# Shaping a minibinder for the RNA-binding domain of ribonuclease 3

The surface this binder covers lies on the double-stranded RNA-binding domain (DRBM) of Escherichia coli ribonuclease 3. It spans a polar helix, a loop and strand offering leucine and tyrosine, and a second helix bearing neighbouring arginines.

Target sequence: DPKTRLQEYLQGRHLPLPTYLVVQVRGEAHDQEFTIHCQVSGLSEPVVGTGSSRRKAEQAAAEQALKKLEL

Starting minibinder, 93 residues: MTPIEVIEEAAKILKEKKYLSKDELKKFIKAIRLLGGYPGFEYMYEYVSEAESPKELYVDLANESYQYENVVEDPEVKKALKEVTEAFLLAAQ

Computed backbone of the complex, before any changes:
């Protein structure tokens, strides 16, 4: 789970938890797409994830954060 | 119990036994809802239903309570949220 991996990385370095912000929700209630910005200590700009639920979009954003942190 | 006391109780339970039952989780999320001013409580219910493990769930809930802590102005609420965030992270280890 990329959210767990990101949290463990940040905790190991005594850094704050990431913040996840829903910036857009598109579609109807049973066919939605969420766009999430994840702000992480160590990255100057938020990373973006999308998914069919908020949790899936958060997981996608966390995966991108791990990539940018080379983890 | 007041909503703040429910949040503090959840933190105490997590610190003592590293786990919250389904009923304890629902009580915690209801307390978050009753405090008002944070619509993210709705996603906490989704995390409970979607999580494949307590570790994943407690990471999700820690992130959510941390975000609420950052926007809430009441220092007593902020302190309770900080305590339960730390308790979720400890339980997720």
């Amino acid at each position: 789970d990329p959210k767990t991996r990101l949290q463990e990385y940040l905790q190991g370095r005594h850094l704050p938890l990431p913040t996840y912000l829903v910036v857009q929700v598109r579609g109807e209630a049973h066919d939605q797409e969420f766009t999430i910005h994840c702000q992480v200590s160590g990255l100057s700009e938020p990373v973006v994830g999308t998914g069919s639920s908020r949790r899936k979009a958060e997981q996608a954003a966390a995966e991108q954060a791990l990539k940018k942190l080379e983890l | 119990m007041t909503p703040i006391e429910v949040i503090e109780e959840a933190a105490k339970i997590l610190k003592e036994k590293k786990y919250l039952s389904k009923d304890e989780l629902k009580k915690f999320i209801k307390a978050i809802r009753l405090l008002g001013g944070y619509p993210g409580f709705e996603y906490m219910y989704e995390y409970v239903s979607e999580a494949e493990s307590p570790k994943e769930l407690y990471v999700d809930l820690a992130n959510e309570s941390y975000q609420y802590e950052n926007v809430v102005e009441d220092p007593e609420v902020k302190k309770a949220l900080k305590e339960v965030t730390e308790a979720f992270l400890l339980a997720a280890q």

The binder's fourth helix supplies most of the starting interface. Its Glu56, Asp60 and Glu64 meet the positive charges of target Lys3, Arg54 and Arg55, while its Asn63, Tyr66 and Gln67 lie along target Leu17, Thr19 and Tyr20. All structures and binding outcomes here are computed, not measured at the bench.

## Ile4Lys + Ile32Met

Which way does Ile4Lys + Ile32Met shift affinity? Upward, the prediction says, making this the best design so far.

Neither position, in binder helices 1 and 2, holds a target contact before or after. Elsewhere, binder Tyr43 gains packing against target Phe34, and binder Glu46 and Glu50 gain hydrogen bonds to the target's Arg54 backbone and Ser53, respectively. Binder Val59 leaves target Lys3. The benefit seems indirect, and neither change can claim it alone.

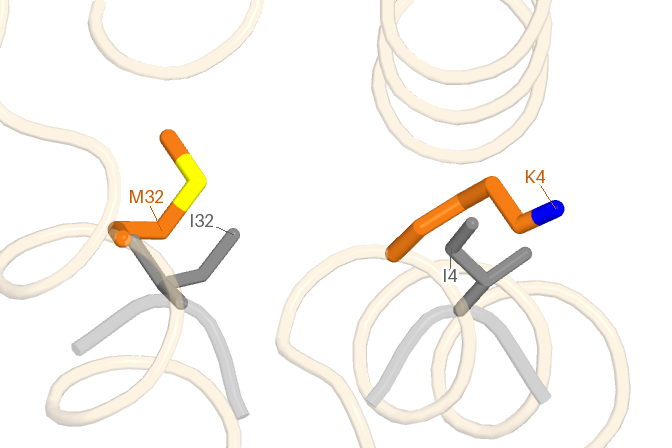
Ile4Lys + Ile32Met, with old side chains gray and new ones orange; target residues, blue in other close-ups, are too distant to appear. Dashes in these pictures mark polar contacts in a single prediction; the text follows the consensus of the predictions, so the two can differ.

## Tyr47Trp + Glu50Gln + Tyr66Ile

Does binding go down after Tyr47Trp + Glu50Gln + Tyr66Ile? Yes, predicted binding falls sharply, and the variant is dropped.

In binder helix 3, Tyr47 normally hydrogen-bonds to target Arg54 and Glu58, and Glu50 to target Ser53. Binder Tyr66 rests on target Leu17 and Thr19. The variant cannot be placed reliably on the target, so its contacts are unknown. Added bulk, lost charge or the missing ring could each contribute.

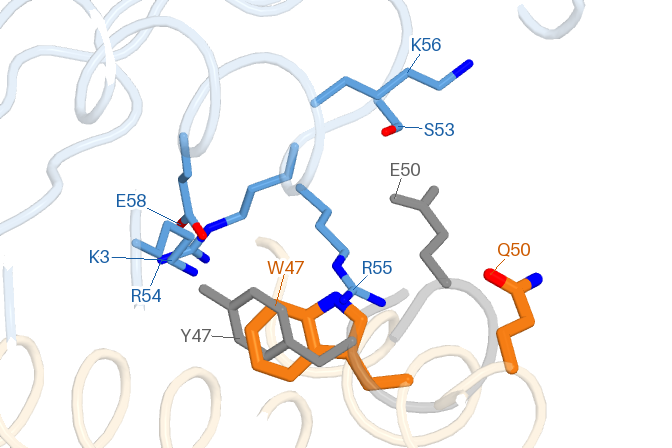
Tyr47Trp and Glu50Gln beside target Lys3, Ser53, Arg54, Arg55, Lys56 and Glu58.

## Lys4Val + Tyr19Phe

Is Lys4Val + Tyr19Phe stronger or weaker than the best design so far? Neither: it is expected to bind equivalently, and is not kept.

Binder helix 1 loses a charge and a loop loses a hydroxyl, both at positions without lasting target contact. Binder Leu89 slips off target Gln11 at no evident cost.

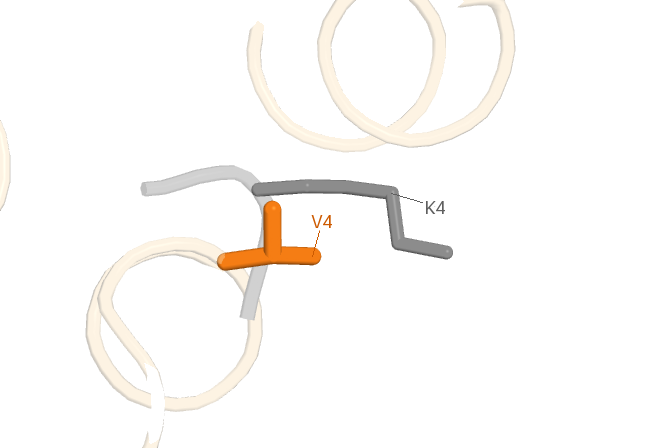
Lys4Val, with no target residue near enough to draw.

## Met44Phe + Asn63Thr

Would Met44Phe + Asn63Thr make a poorer binder? No, it is modelled as about equally good, and neither change is adopted.

Binder position 44, in helix 3, engages the target with neither side chain. At binder position 63, threonine lies against target Tyr20 as asparagine does, suggesting either small polar residue fits. A new salt bridge from binder Glu50 to target Lys56 brings no clear gain.

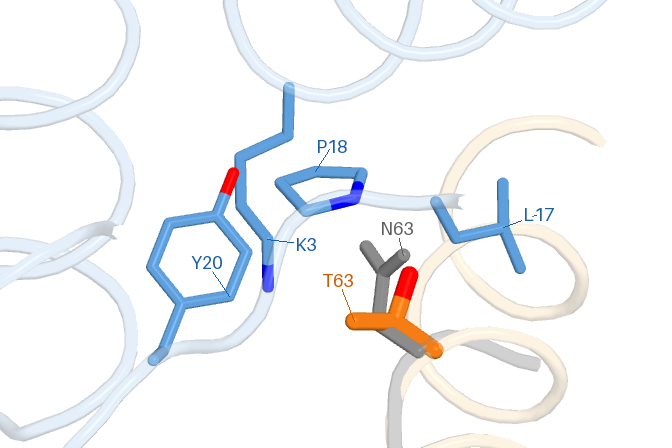
Asn63Thr with target Lys3, Leu17, Pro18 and Tyr20.

## Pro39Tyr + Ala51Tyr + Glu64Ile

In which direction does Pro39Tyr + Ala51Tyr + Glu64Ile move affinity? Downward, by prediction, so the changes are discarded.

In the binder's loops, position 39 stays out of contact, while Tyr51 leans on target Arg55, which alanine only grazes. Binder Ile64 cannot keep glutamate's salt bridge to target Arg54, and binder Tyr43 and Glu46 lose their earlier contacts with that arginine, although Tyr43 gains a backbone hydrogen bond to it. The lost charge pairing is a plausible cause, but is not tested alone.

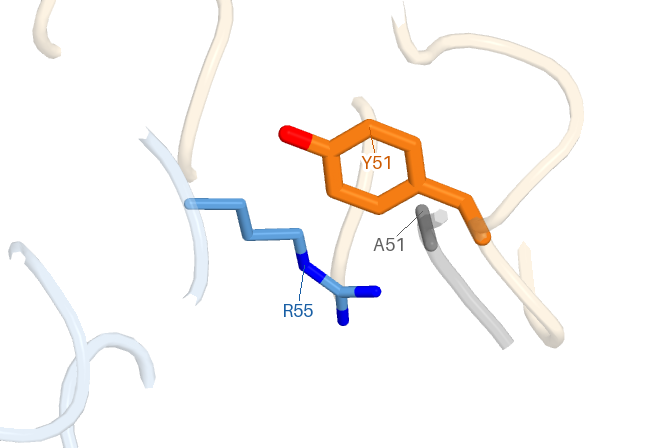
Ala51Tyr beside target Arg55.

## Val77Ile

After Val77Ile, does binding fall? No, computed binding stays level, and valine is retained.

This conservative change adds a carbon in binder helix 5, where neither residue steadily touches the target. Binder Leu89 again lets go of target Gln11.

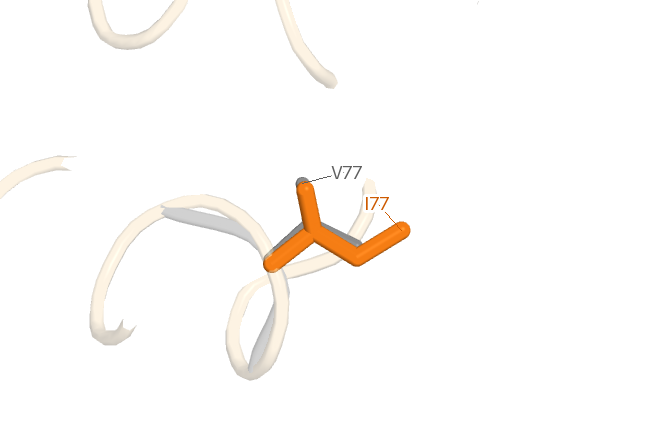
Val77Ile, with no target residue within drawing range.

## Ser65Thr + Val77Ile + Leu90Glu

Which describes Ser65Thr + Val77Ile + Leu90Glu better, stronger or weaker? Neither, as predicted affinity is about the same. The variant is set aside.

These positions in binder helices 4 and 5 have no stable target partners in either form. Binder Tyr66 picks up target Pro16, while binder Glu64 comes close to the similarly charged target Glu58. Those effects may cancel or simply be small.

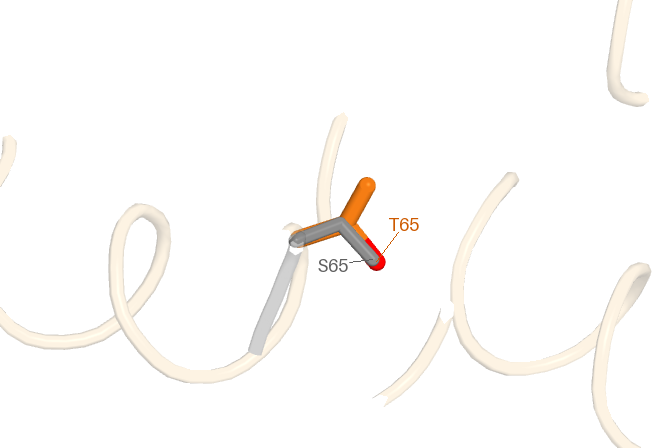
Ser65Thr, with no target residue close enough to show.

## Pro75Glu

Suppose Pro75Glu is present: is the binder poorer? No, it is expected to be about as good, and proline stays.

Swapping a rigid ring for an acid in binder helix 5 creates no target contact, and binder Leu89 loses target Gln11. Extra negative charge seems to offer little here.

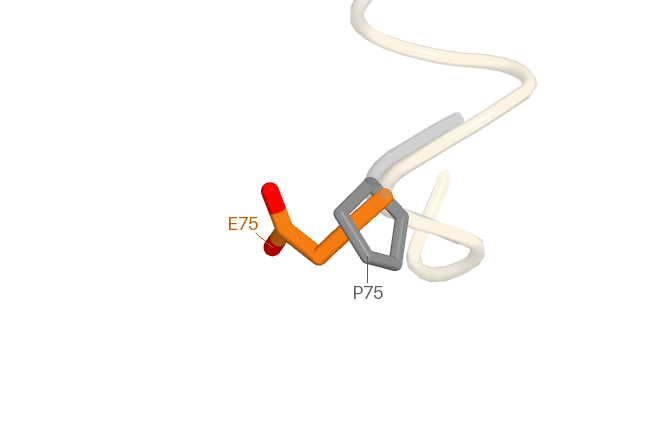
Pro75Glu, too far from the target for any of its residues to appear.

## Tyr47Gln + Glu56Lys + Val59Leu

Where does Tyr47Gln + Glu56Lys + Val59Leu send affinity? Far downward in the prediction, and nothing is carried forward.

No trustworthy bound arrangement emerges, so only the old contacts offer clues. Binder Glu56 pairs with target Arg55, which lysine might repel, even though it could suit nearby target Asp1. Binder Val59 fits against target Thr4 and Gln7, where leucine might crowd. The binder also loses its Tyr47 ring, so blame cannot be assigned to one change.

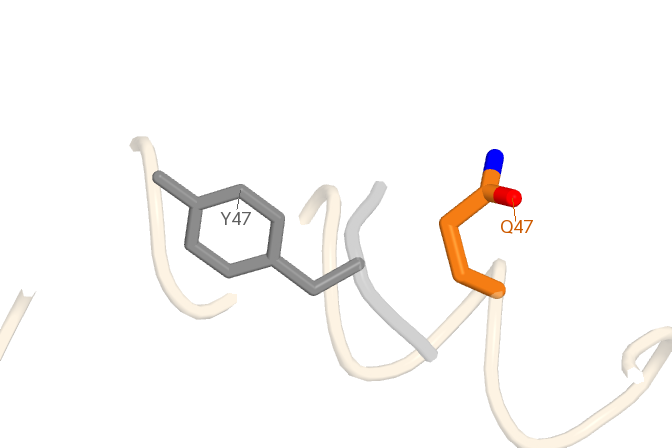
Tyr47Gln, with the old binder overlaid on the new pose and no target residue near enough to draw.

## Tyr47Asp

Does binding drop with Tyr47Asp alone? No, it is predicted to hold level, and the best design so far keeps tyrosine.

Aspartate gives up tyrosine's contacts with target Arg54, Arg55 and Glu58, and binder Glu46 and Glu50 lose their hydrogen bonds too. The contacts do not explain this tolerance. It suggests that losing tyrosine is not by itself behind the earlier steep declines, though tryptophan and glutamine may behave differently from aspartate.

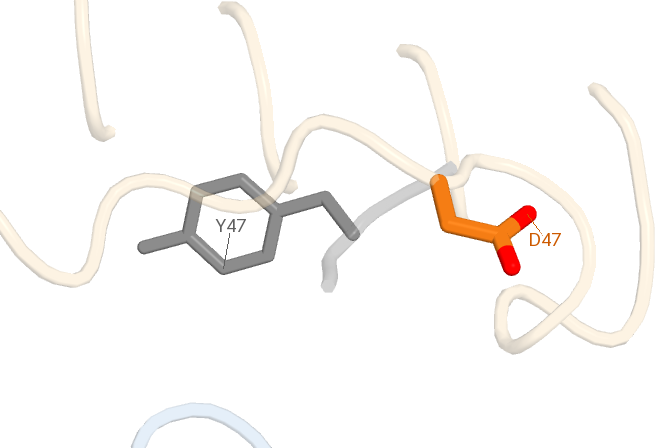
Tyr47Asp, with the old binder superimposed on the new pose and no target residue in range.

## Tyr66Trp

Is the Tyr66Trp variant a stronger binder or a weaker one? A weaker one, as modelled, so tyrosine remains.

In binder helix 4, tyrosine covers target Leu17 and Thr19. Tryptophan keeps target Leu17 and hydrogen-bonds to its backbone, but trades Thr19 for Pro16. The larger ring may fit less well where the target's loop meets its strand. Binder Leu89 also loses target Gln11, but that happens in neutral variants too.

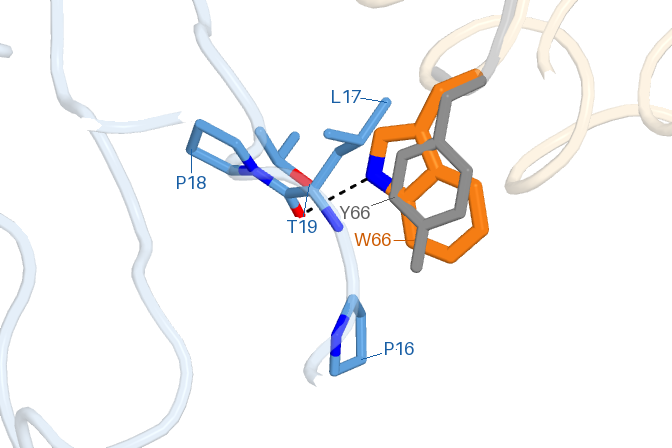
Tyr66Trp against target Pro16, Leu17, Pro18 and Thr19.

## Gly37Asp + Phe41Ile + Val77Ile

Would the binder be poorer with Gly37Asp + Phe41Ile + Val77Ile? No, it is predicted to be better, and becomes the best design so far.

Binder loop position 41 only brushes target Arg54 before and after, and binder positions 37 and 77 remain without steady contacts, so the interface offers no explanation. Val77Ile is neutral alone, which points tentatively to the loop changes. Aspartate might alter the loop's shape or add distant attraction to the target's positive patch.

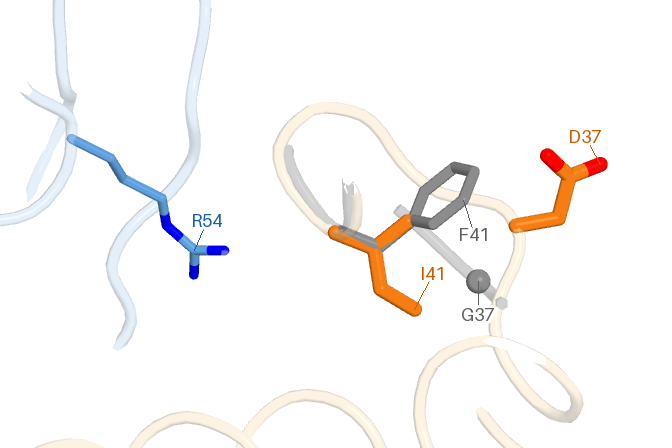
Phe41Ile and Gly37Asp with target Arg54.

## Gly36Ala

Which way does Gly36Ala move affinity? Computed affinity rises, and the change joins the best design so far.

Neither residue at this binder loop position keeps contact with the target, but binder Glu46 now settles against target Ser53. Alanine allows fewer backbone shapes than glycine, so it may steady the loop leading toward helix 3.

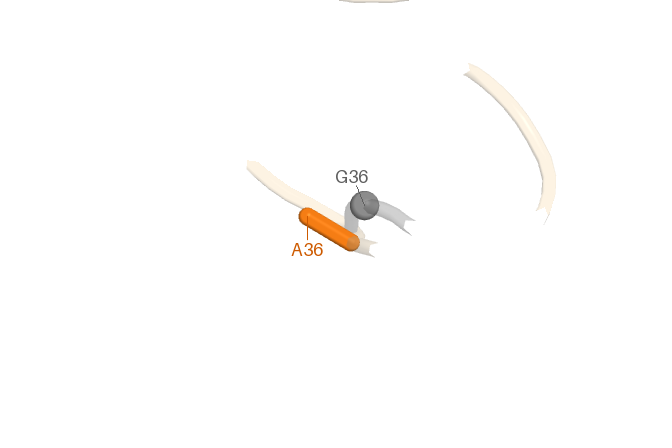
Gly36Ala, with no target residue close enough to include.

## Ile41Ala

Does binding go down after Ile41Ala? Yes, predicted binding weakens, so isoleucine stays.

Both side chains merely skim target Arg54, yet binder Gln67 loses its hydrogen bond to the backbone of target Tyr20. A bulky hydrophobic residue in this binder loop may help hold the binding face in position.

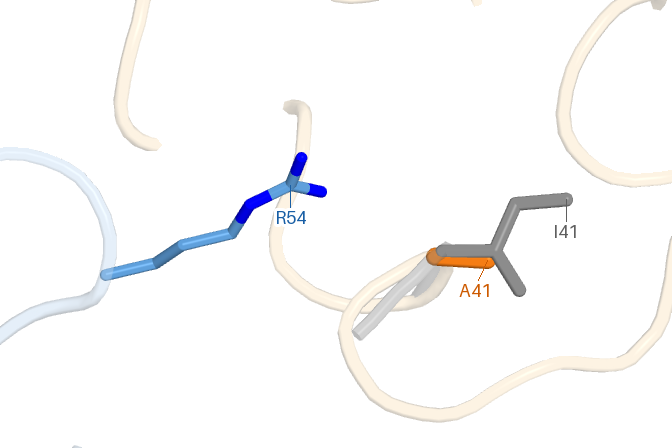
Ile41Ala near target Arg54.

## What this target wants from a binder

The overall best design carries Ile4Lys + Ile32Met + Gly36Ala + Gly37Asp + Phe41Ile + Val77Ile. It is predicted to bind far better than the start, with a confidently modelled interface.

Final sequence: MTPKEVIEEAAKILKEKKYLSKDELKKFIKAMRLLADYPGIEYMYEYVSEAESPKELYVDLANESYQYENVVEDPEIKKALKEVTEAFLLAAQ

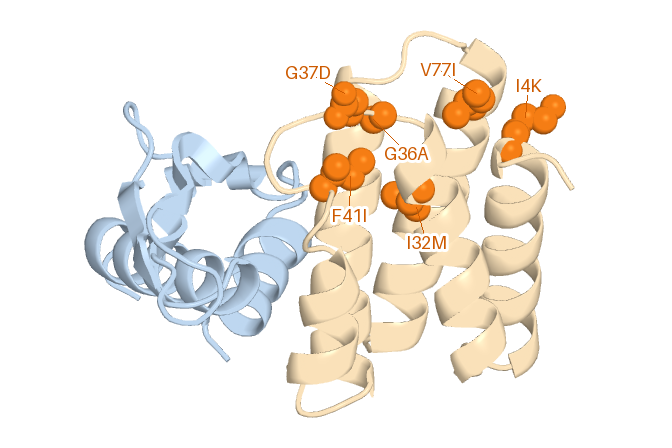
The final complex, with the target pale blue, the binder pale orange and side chains that differ from the start as orange spheres.

The predictions favor keeping helix 4's charges complementary to the target. Binder Glu56 and Asp60 pair with target Arg55, Asp60 also with target Lys3, Glu64 with target Arg54, and Lys55 with target Glu8. The same binder helix offers compact Val59 to target Thr4 and Gln7, a small polar residue at 63 and hydrogen-bonding Gln67 to target Tyr20, and Tyr66 to target Leu17 and Thr19.

Alongside, the aromatic binder Tyr43 covers target Val25 and Phe34, while binder Glu46, Tyr47 and Glu50 meet the region around the target's arginines, although aspartate is tolerated at 47.

The predictions argue against tryptophan at binder position 66, alanine at 41 and, less certainly, combinations that remove the acids at 50, 56 or 64. They favor preserving the contact face and adjusting the residues that support it, with alanine at 36 and a substantial hydrophobic side chain at 41.